# A nanobody against a Xanthomonadales acid phosphatase

Target, an acid phosphatase from Xanthomonadales (possibly one domain of it): MNISPLRLKSALLGLTLLVSAAAHADDTPRYLDDAKLHELQTIIAPPSVPGSPEDRADRAVTDRAYAAARGKDEAALAKKEEEFDAFAFARVLGPGFDASKLPHTAALFTEVQKETAKAVKEAKNHWQRDRPCPLDSCHKDPEGDEKNLKKKSYGYPSGHSTRATVFAVLLGKLMPQRTDALAGYARDVGWRRVVRGVHTPQDIFAGRVFGQALAAAFLANPALQKDMEAAEAELTAAGLTAPMGEAKAAMVQ

Starting nanobody (VHH): QVKLEESGGGLVQAGGSLRLSCAASGRSSGLKISGWFRQTPGKERELVAAISRSGSFIHYADSVKGRFTISRDNAKSTVYLQMNSLKPEDTAVYYCAAKELYSAETYWGPGTQVTVSS

Backbone model:
């Protein structure tokens, strides 16, 4: 199908894989259906009881991290990471990891991100844990940069932590030599949500567990396996997977 | 062990055609990504074309687009490179490469010489 680029921006990224179809098909999941996402929302433990010693200790970490980082480079980086997708991992993987050069990889991770966001939204509505509010930050400056992060969603599990974990696991499959660096970056993304004052460590760790479970469910899905094959071939052609080796004469020659 | 063996190289006049074959043997059923690389003396090996096992991804270097076609026959565990409109700058040792999905290890053939005379 040659006209795929004419769909919406996200549909442009779906150009090569989607043949038809009805207008509502853009919201139809490619990998994980609603039943699977619902099943997974309780794989993470219940959050701490509000006001309990565990809850207060957890929130105190965010209070201290937020206060300590105000006006510093880490806080600025945490703010920039509000817009976070799989191509943020170019920071670990290098400038060749660029959506404009990697259409198959971009289409894969756009769909993974969409389905992960839906799973996180449902899990947040199930657990209904309030976000932290360090230094009354969730009530200040209704026109400020932080209002959209604080105002209308629950905190458990963290969306950034969940997405970063899913991306790191899938990218670690595609580039196994980078697995530790990818996992490290994903953890740092999560910590910077604490620095940003919008999550507690408990929210971040739950996002890691949830993201690992989602990544496993993704990897078990046959359509994802096929799209991962195309993405790995694309990344290999771009020189981002295994390094080129020298040819070796066969032992039998 | 997986073994790759190229055939079909040789000497050809400019404007001519050659078809390279890369047969995989041994435990080759897990090979999901295949490609052709080429190398001239003193230069780095460069990608010519790549193909996924399903055929959902195919890539060509800019220098060969429209002249070369990569294909595969999964039943025969064989990958092909049809090279048309050959130019002297296509002269190189051509290597078949393949890897399993999610693997850091790439298998390589011993290479086959392609020489394009003026």

The site is mostly helical. It centers on the target stretch from Q225 to A237, where glutamates alternate with small alanines, and takes in target H104, K173 to Q177, and the loop around P243. In the starting design, the binder's CDR2 lies against target E229 and the alanines that follow it, while CDR1 and CDR3 meet target E232.

All structures and binding effects described here are computed, not measured. Numbering is sequential along each chain and follows no antibody scheme. Each candidate is one substitution in the parent, the best nanobody up to that point.

## CDR2 and CDR3 along the target helix

S56Y, in CDR2, strongly underperforms the starting design in silico. Binder S56 only grazes target H104, E229 and A230, and the tyrosine candidate has no reliable pose from which to read new contacts. A lightly touching serine need not have space around it, and a ring may simply not fit.

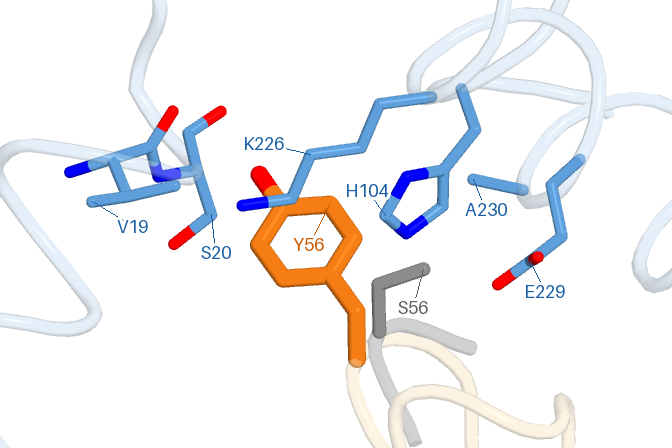
S56Y near target H104, E229 and A230, with the old side chain gray, the new one orange and target residues blue. These views use one predicted model apiece and draw its polar contacts as dashes; the text goes by what most predictions agree on, which may be fewer bonds.

With Y102P in CDR3, predicted binding is sharply reduced. Binder Y102 rests against target K173 and M228 and makes a backbone hydrogen bond to E232. The candidate cannot be placed with confidence. Proline removes the ring and the backbone NH and constrains the loop, any of which could matter.

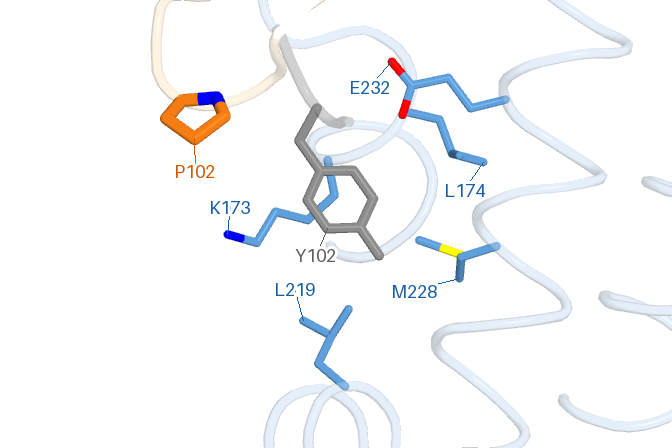
Y102P laid onto the earlier design's pose, near target K173, M228 and E232.

S52N, in CDR2, also falls far below the parent in silico. Binder S52 sits against target E229, and no dependable pose emerges with asparagine. Its polar amide may lack suitable partners in this spot.

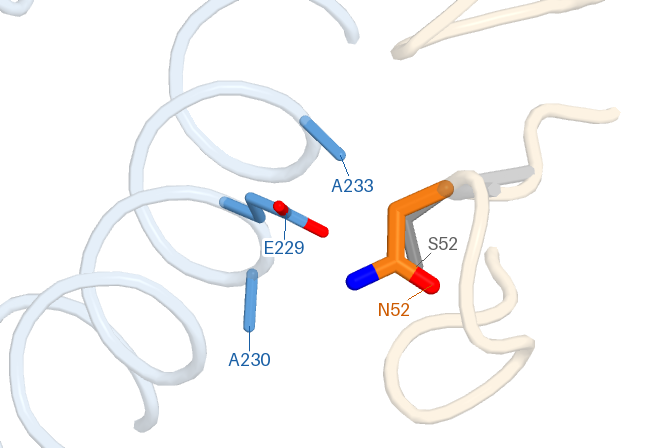
S52N beside target E229, A230 and A233.

Y102W greatly reduces predicted binding. Tryptophan keeps an aromatic ring and the backbone NH, yet the placement becomes uncertain. The space tyrosine occupies by target K173 and M228 may not accept a broader ring system.

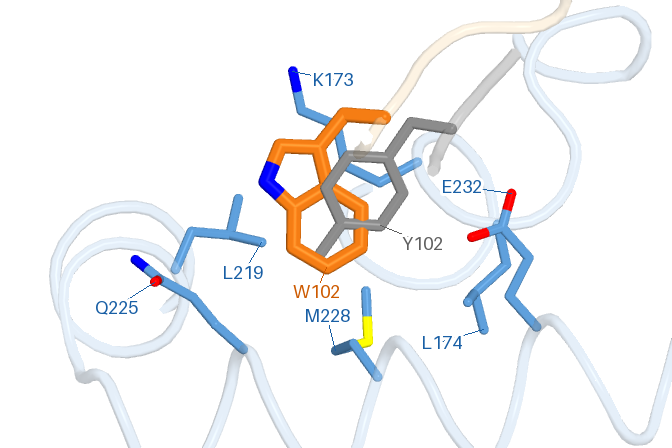
Y102W among target K173, L174, M228 and E232.

For F57V, in CDR2, the computed result is far worse. Binder F57 spreads over target H104, A230, A233, E234 and A237. Alanines leave a shallow, nonpolar surface that suits a flat ring. Valine probably covers too little of it, though the candidate's own contacts are unresolved.

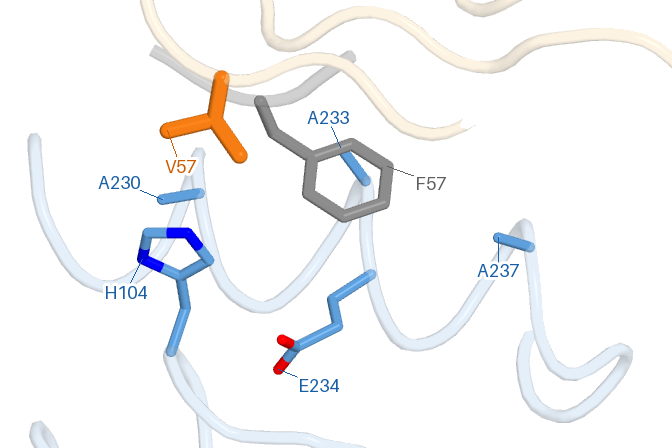
F57V facing target H104, A230, A233, E234 and A237.

S56W underperforms by a wide margin in silico. The serine's light contact with target H104, E229 and A230 gives way to an uncertain pose. Together with the tyrosine result, this suggests little room for aromatic bulk at binder position 56.

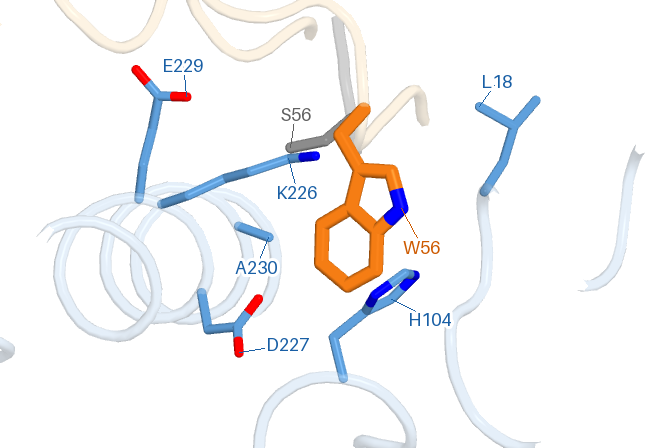
S56W near target H104, K226, E229 and A230.

Predicted binding drops steeply with S52P. The serine's contact with target E229 has no trustworthy counterpart in the candidate. Proline may distort the CDR2 backbone, which would also displace neighboring binder residues.

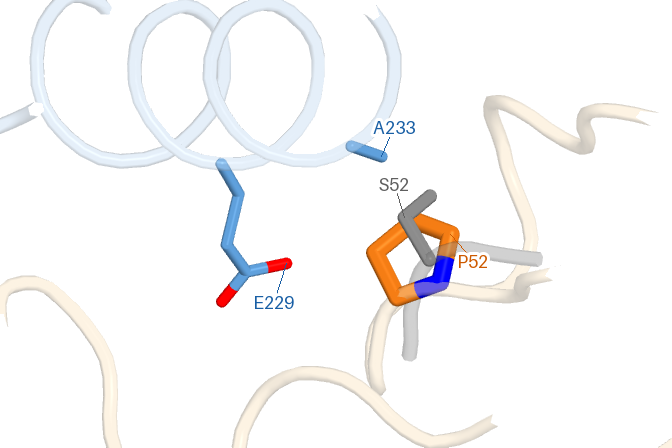
S52P beside target E229 and A233.

F57Y underperforms in silico, plainly but less severely than valine. The ring that covers target A230, A233 and A237 is retained, but the pose is again unreliable. The added hydroxyl may be hard to accommodate in a close, largely nonpolar contact.

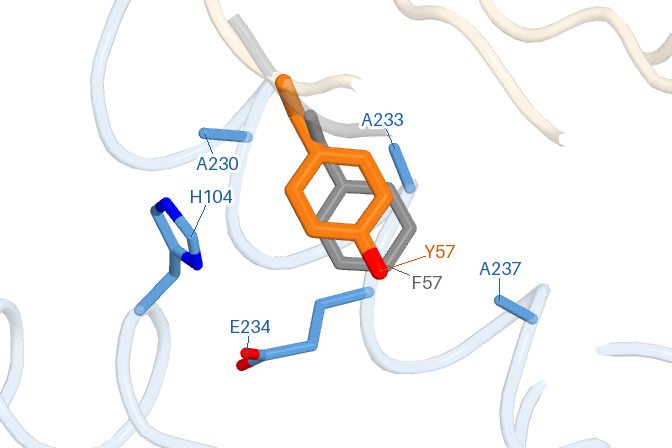
F57Y facing target H104, A230, A233, E234 and A237.

## CDR1 and CDR3 around target E232

I33M, in CDR1, leaves predicted binding much reduced. Binder I33 lies against target E232 and A233, while the methionine candidate finds no convincing placement. Both side chains are hydrophobic, so the compact, branched shape of isoleucine may be what counts.

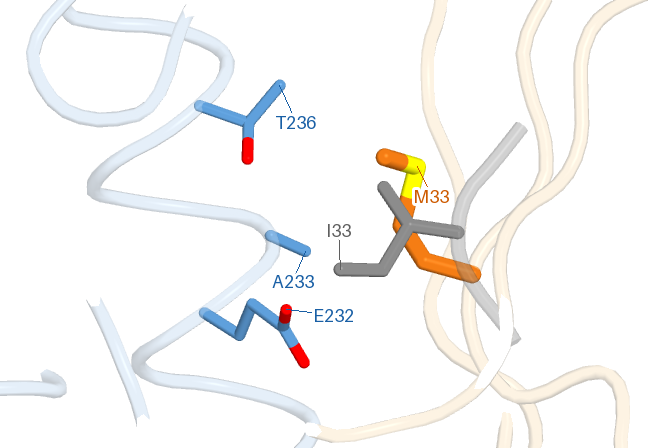
I33M near target E232, A233 and T236.

L101V, in CDR3, fares far worse than the parent in silico. Binder L101 nestles against target E229 and E232, whose side chains offer nonpolar carbons as well as charge. Valine is shorter and branches nearer the backbone, so it may not reach them, but there is no firm pose to confirm this.

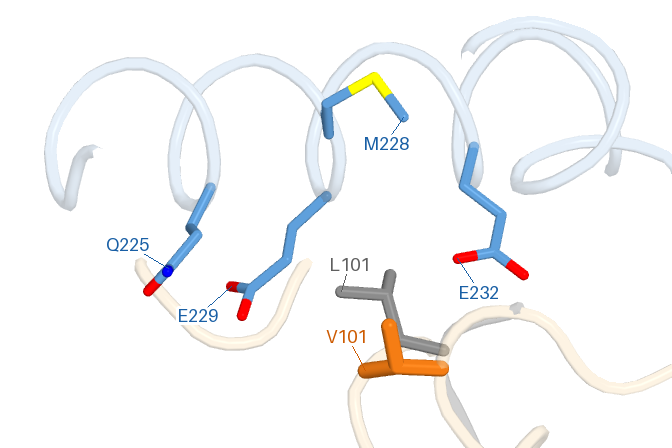
L101V near target Q225, M228, E229 and E232.

I33W brings a large loss in predicted binding, with no settled pose. Tryptophan probably crowds the spot where isoleucine meets target E232 and A233. Neither a longer nor a bulkier hydrophobic side chain has helped here, and the starting design remains the parent.

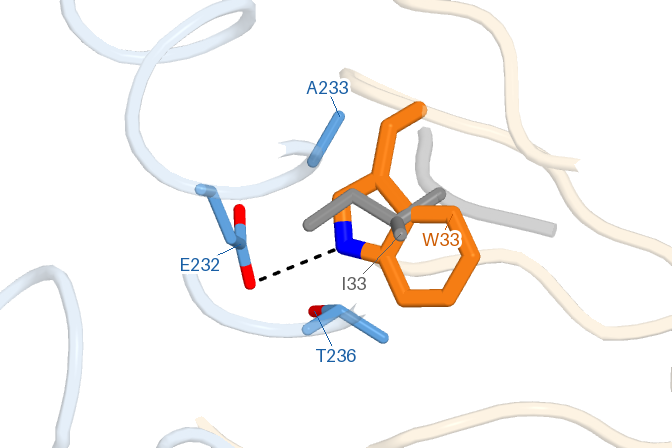
I33W near target E232, A233 and T236.

## CDR3 at target P176

A104V, in the binder's CDR3, outperforms the parent in silico. The alanine only brushes target P176, whereas valine makes real contact with it. The extra methyl groups plausibly close a small gap against the nonpolar proline ring. This candidate becomes the parent.

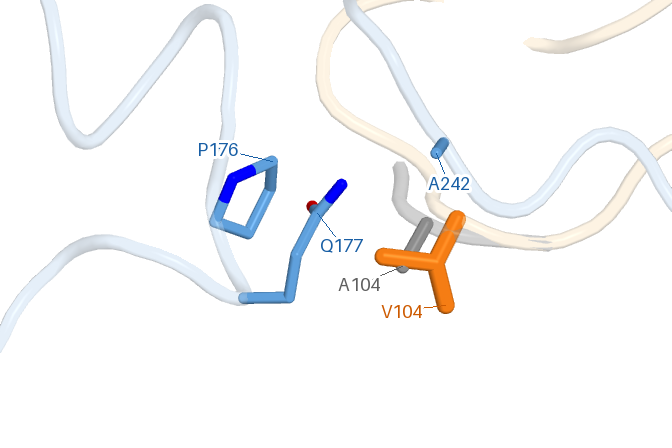
Binder A104V beside target P176, Q177 and A242.

## CDR2 at target E229

With S52L, predicted binding is improved. Leucine keeps the serine's contact with target E229 and extends to A233. Elsewhere, binder Y102 gains side-chain contact with target E232, and binder T106 and W108 reach target M244. Binder S54 loses its hydrogen bonds to E229, and binder F57 loses touch with A237.

Asparagine is similar in size and did poorly, although in the earlier parent, so the gain likely reflects nonpolar surface against the helix more than size. The other contact changes may contribute too. S52L is carried forward alongside A104V.

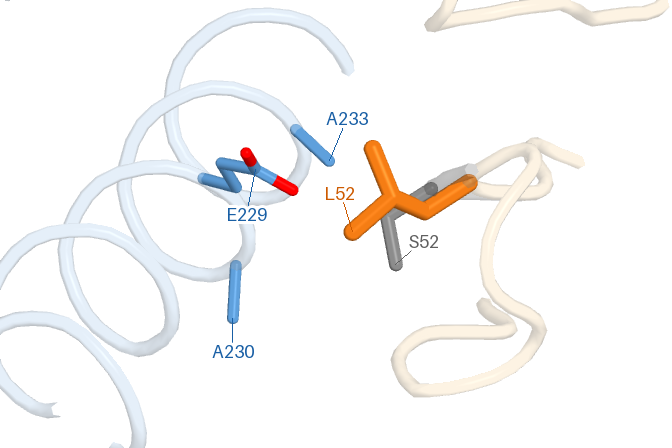
S52L against target E229, A230 and A233.

R53Y, also in CDR2, outperforms this parent in silico. Binder R53 has no lasting contact with the target, despite the acidic surface nearby. Tyrosine both lies against target E229 and hydrogen-bonds to it, a natural pairing for a ring that carries a donor. The pose also shifts and binder F57 regains target A237, so the benefit may not be entirely local. The candidate is the new parent.

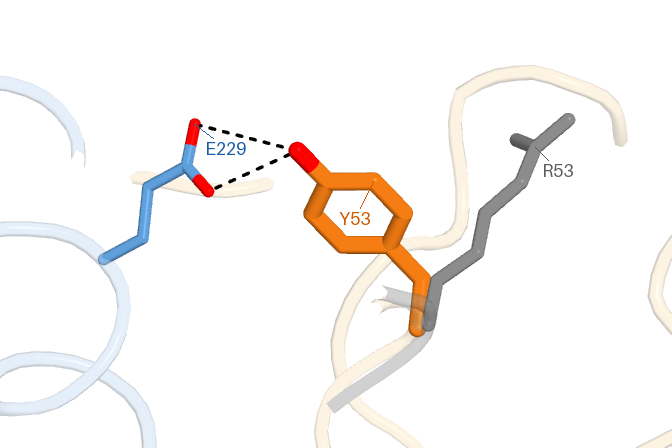
R53Y beside target E229.

## CDR3 at target K173 and L174

Y102L strongly underperforms in silico. In the current parent, binder Y102 lies against target K173, L174 and E232. Leucine keeps K173 and the backbone hydrogen bond to E232, but gives up the packing with L174 and E232. Binder I33 and K99 also lose target T236, and binder V104 loses P176, while binder L52 picks up A230. The ring appears to help seat the surrounding interface, which the backbone bond alone does not achieve.

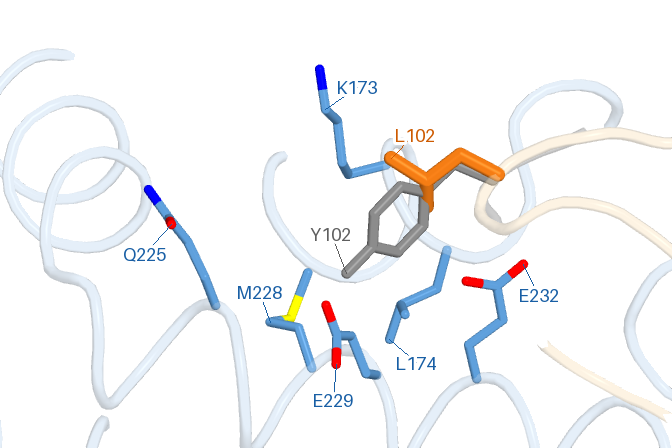
Y102L among target K173, L174, M228 and E232.

Predicted binding is reduced with Y102Q, though less than with leucine. Glutamine likewise keeps only target K173 and the backbone bond to E232. Binder K99 again loses T236, V104 loses P176 and L52 gains A230, but I33 holds on to T236. That may partly explain the milder loss. The parent keeps its tyrosine, whose size and shape seem to fit better than any replacement tried.

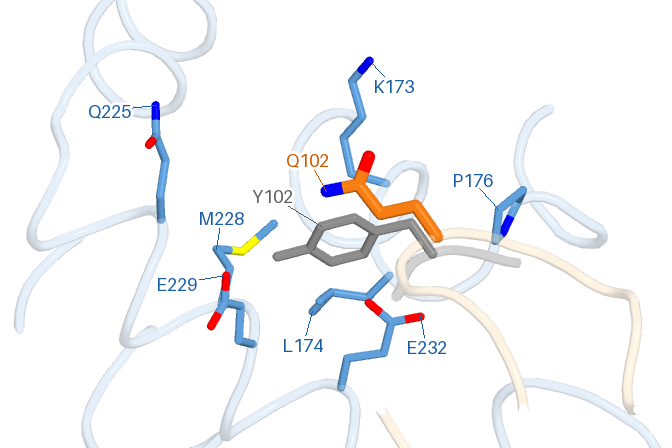
Y102Q among target K173, L174, P176 and E232.

## The resulting interface

The best design carries S52L, R53Y and A104V. It far outperforms the starting nanobody in silico, and its interface is predicted with confidence.

Final nanobody: QVKLEESGGGLVQAGGSLRLSCAASGRSSGLKISGWFRQTPGKERELVAAILYSGSFIHYADSVKGRFTISRDNAKSTVYLQMNSLKPEDTAVYYCAAKELYSVETYWGPGTQVTVSS

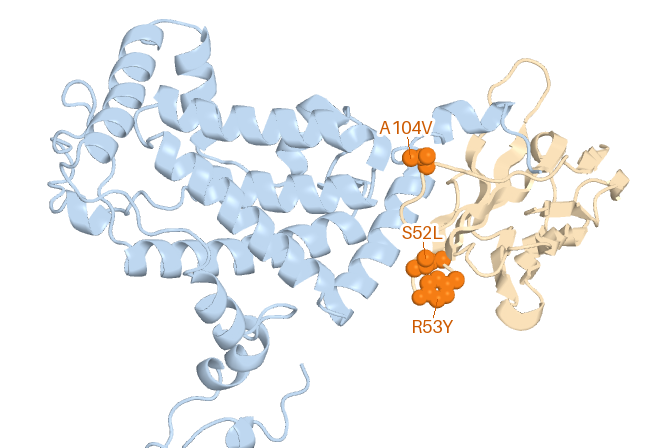
The whole final complex, with the target pale blue, the binder pale orange and the side chains that differ from the start as orange spheres.

## What this target wants from a binder

The predictions favor close nonpolar cover of the target helix from E229 to A237, with polar partners for its glutamates. Binder I33 supplies a compact branched side chain over target E232, A233 and T236. Binder L52 covers E229 and A233, L101 reaches E229 and E232, and F57 lays a plain aromatic ring across H104, A233, E234 and A237. Binder Y53 hydrogen-bonds to target E229, while binder K99 forms a salt bridge with E232.

Beside that helix, they favor tyrosine at binder position 102, against target K173, L174 and E232, and valine at binder position 104, against P176. Framework residues complete the modelled interface, with binder L47 and H59 on target A237 and binder F37 on M244. These framework positions and K99 were never varied, so their importance rests on contacts alone.

The predictions argue against large aromatics at binder position 56, asparagine or proline at 52, methionine or tryptophan at 33, valine or tyrosine at 57, and valine at 101. They also disfavor proline, tryptophan, leucine and glutamine at 102. The computed gains come from positions with little or no initial contact, given a side chain suited to the neighboring target surface, while the hydrophobic residues already well seated are best left as they are.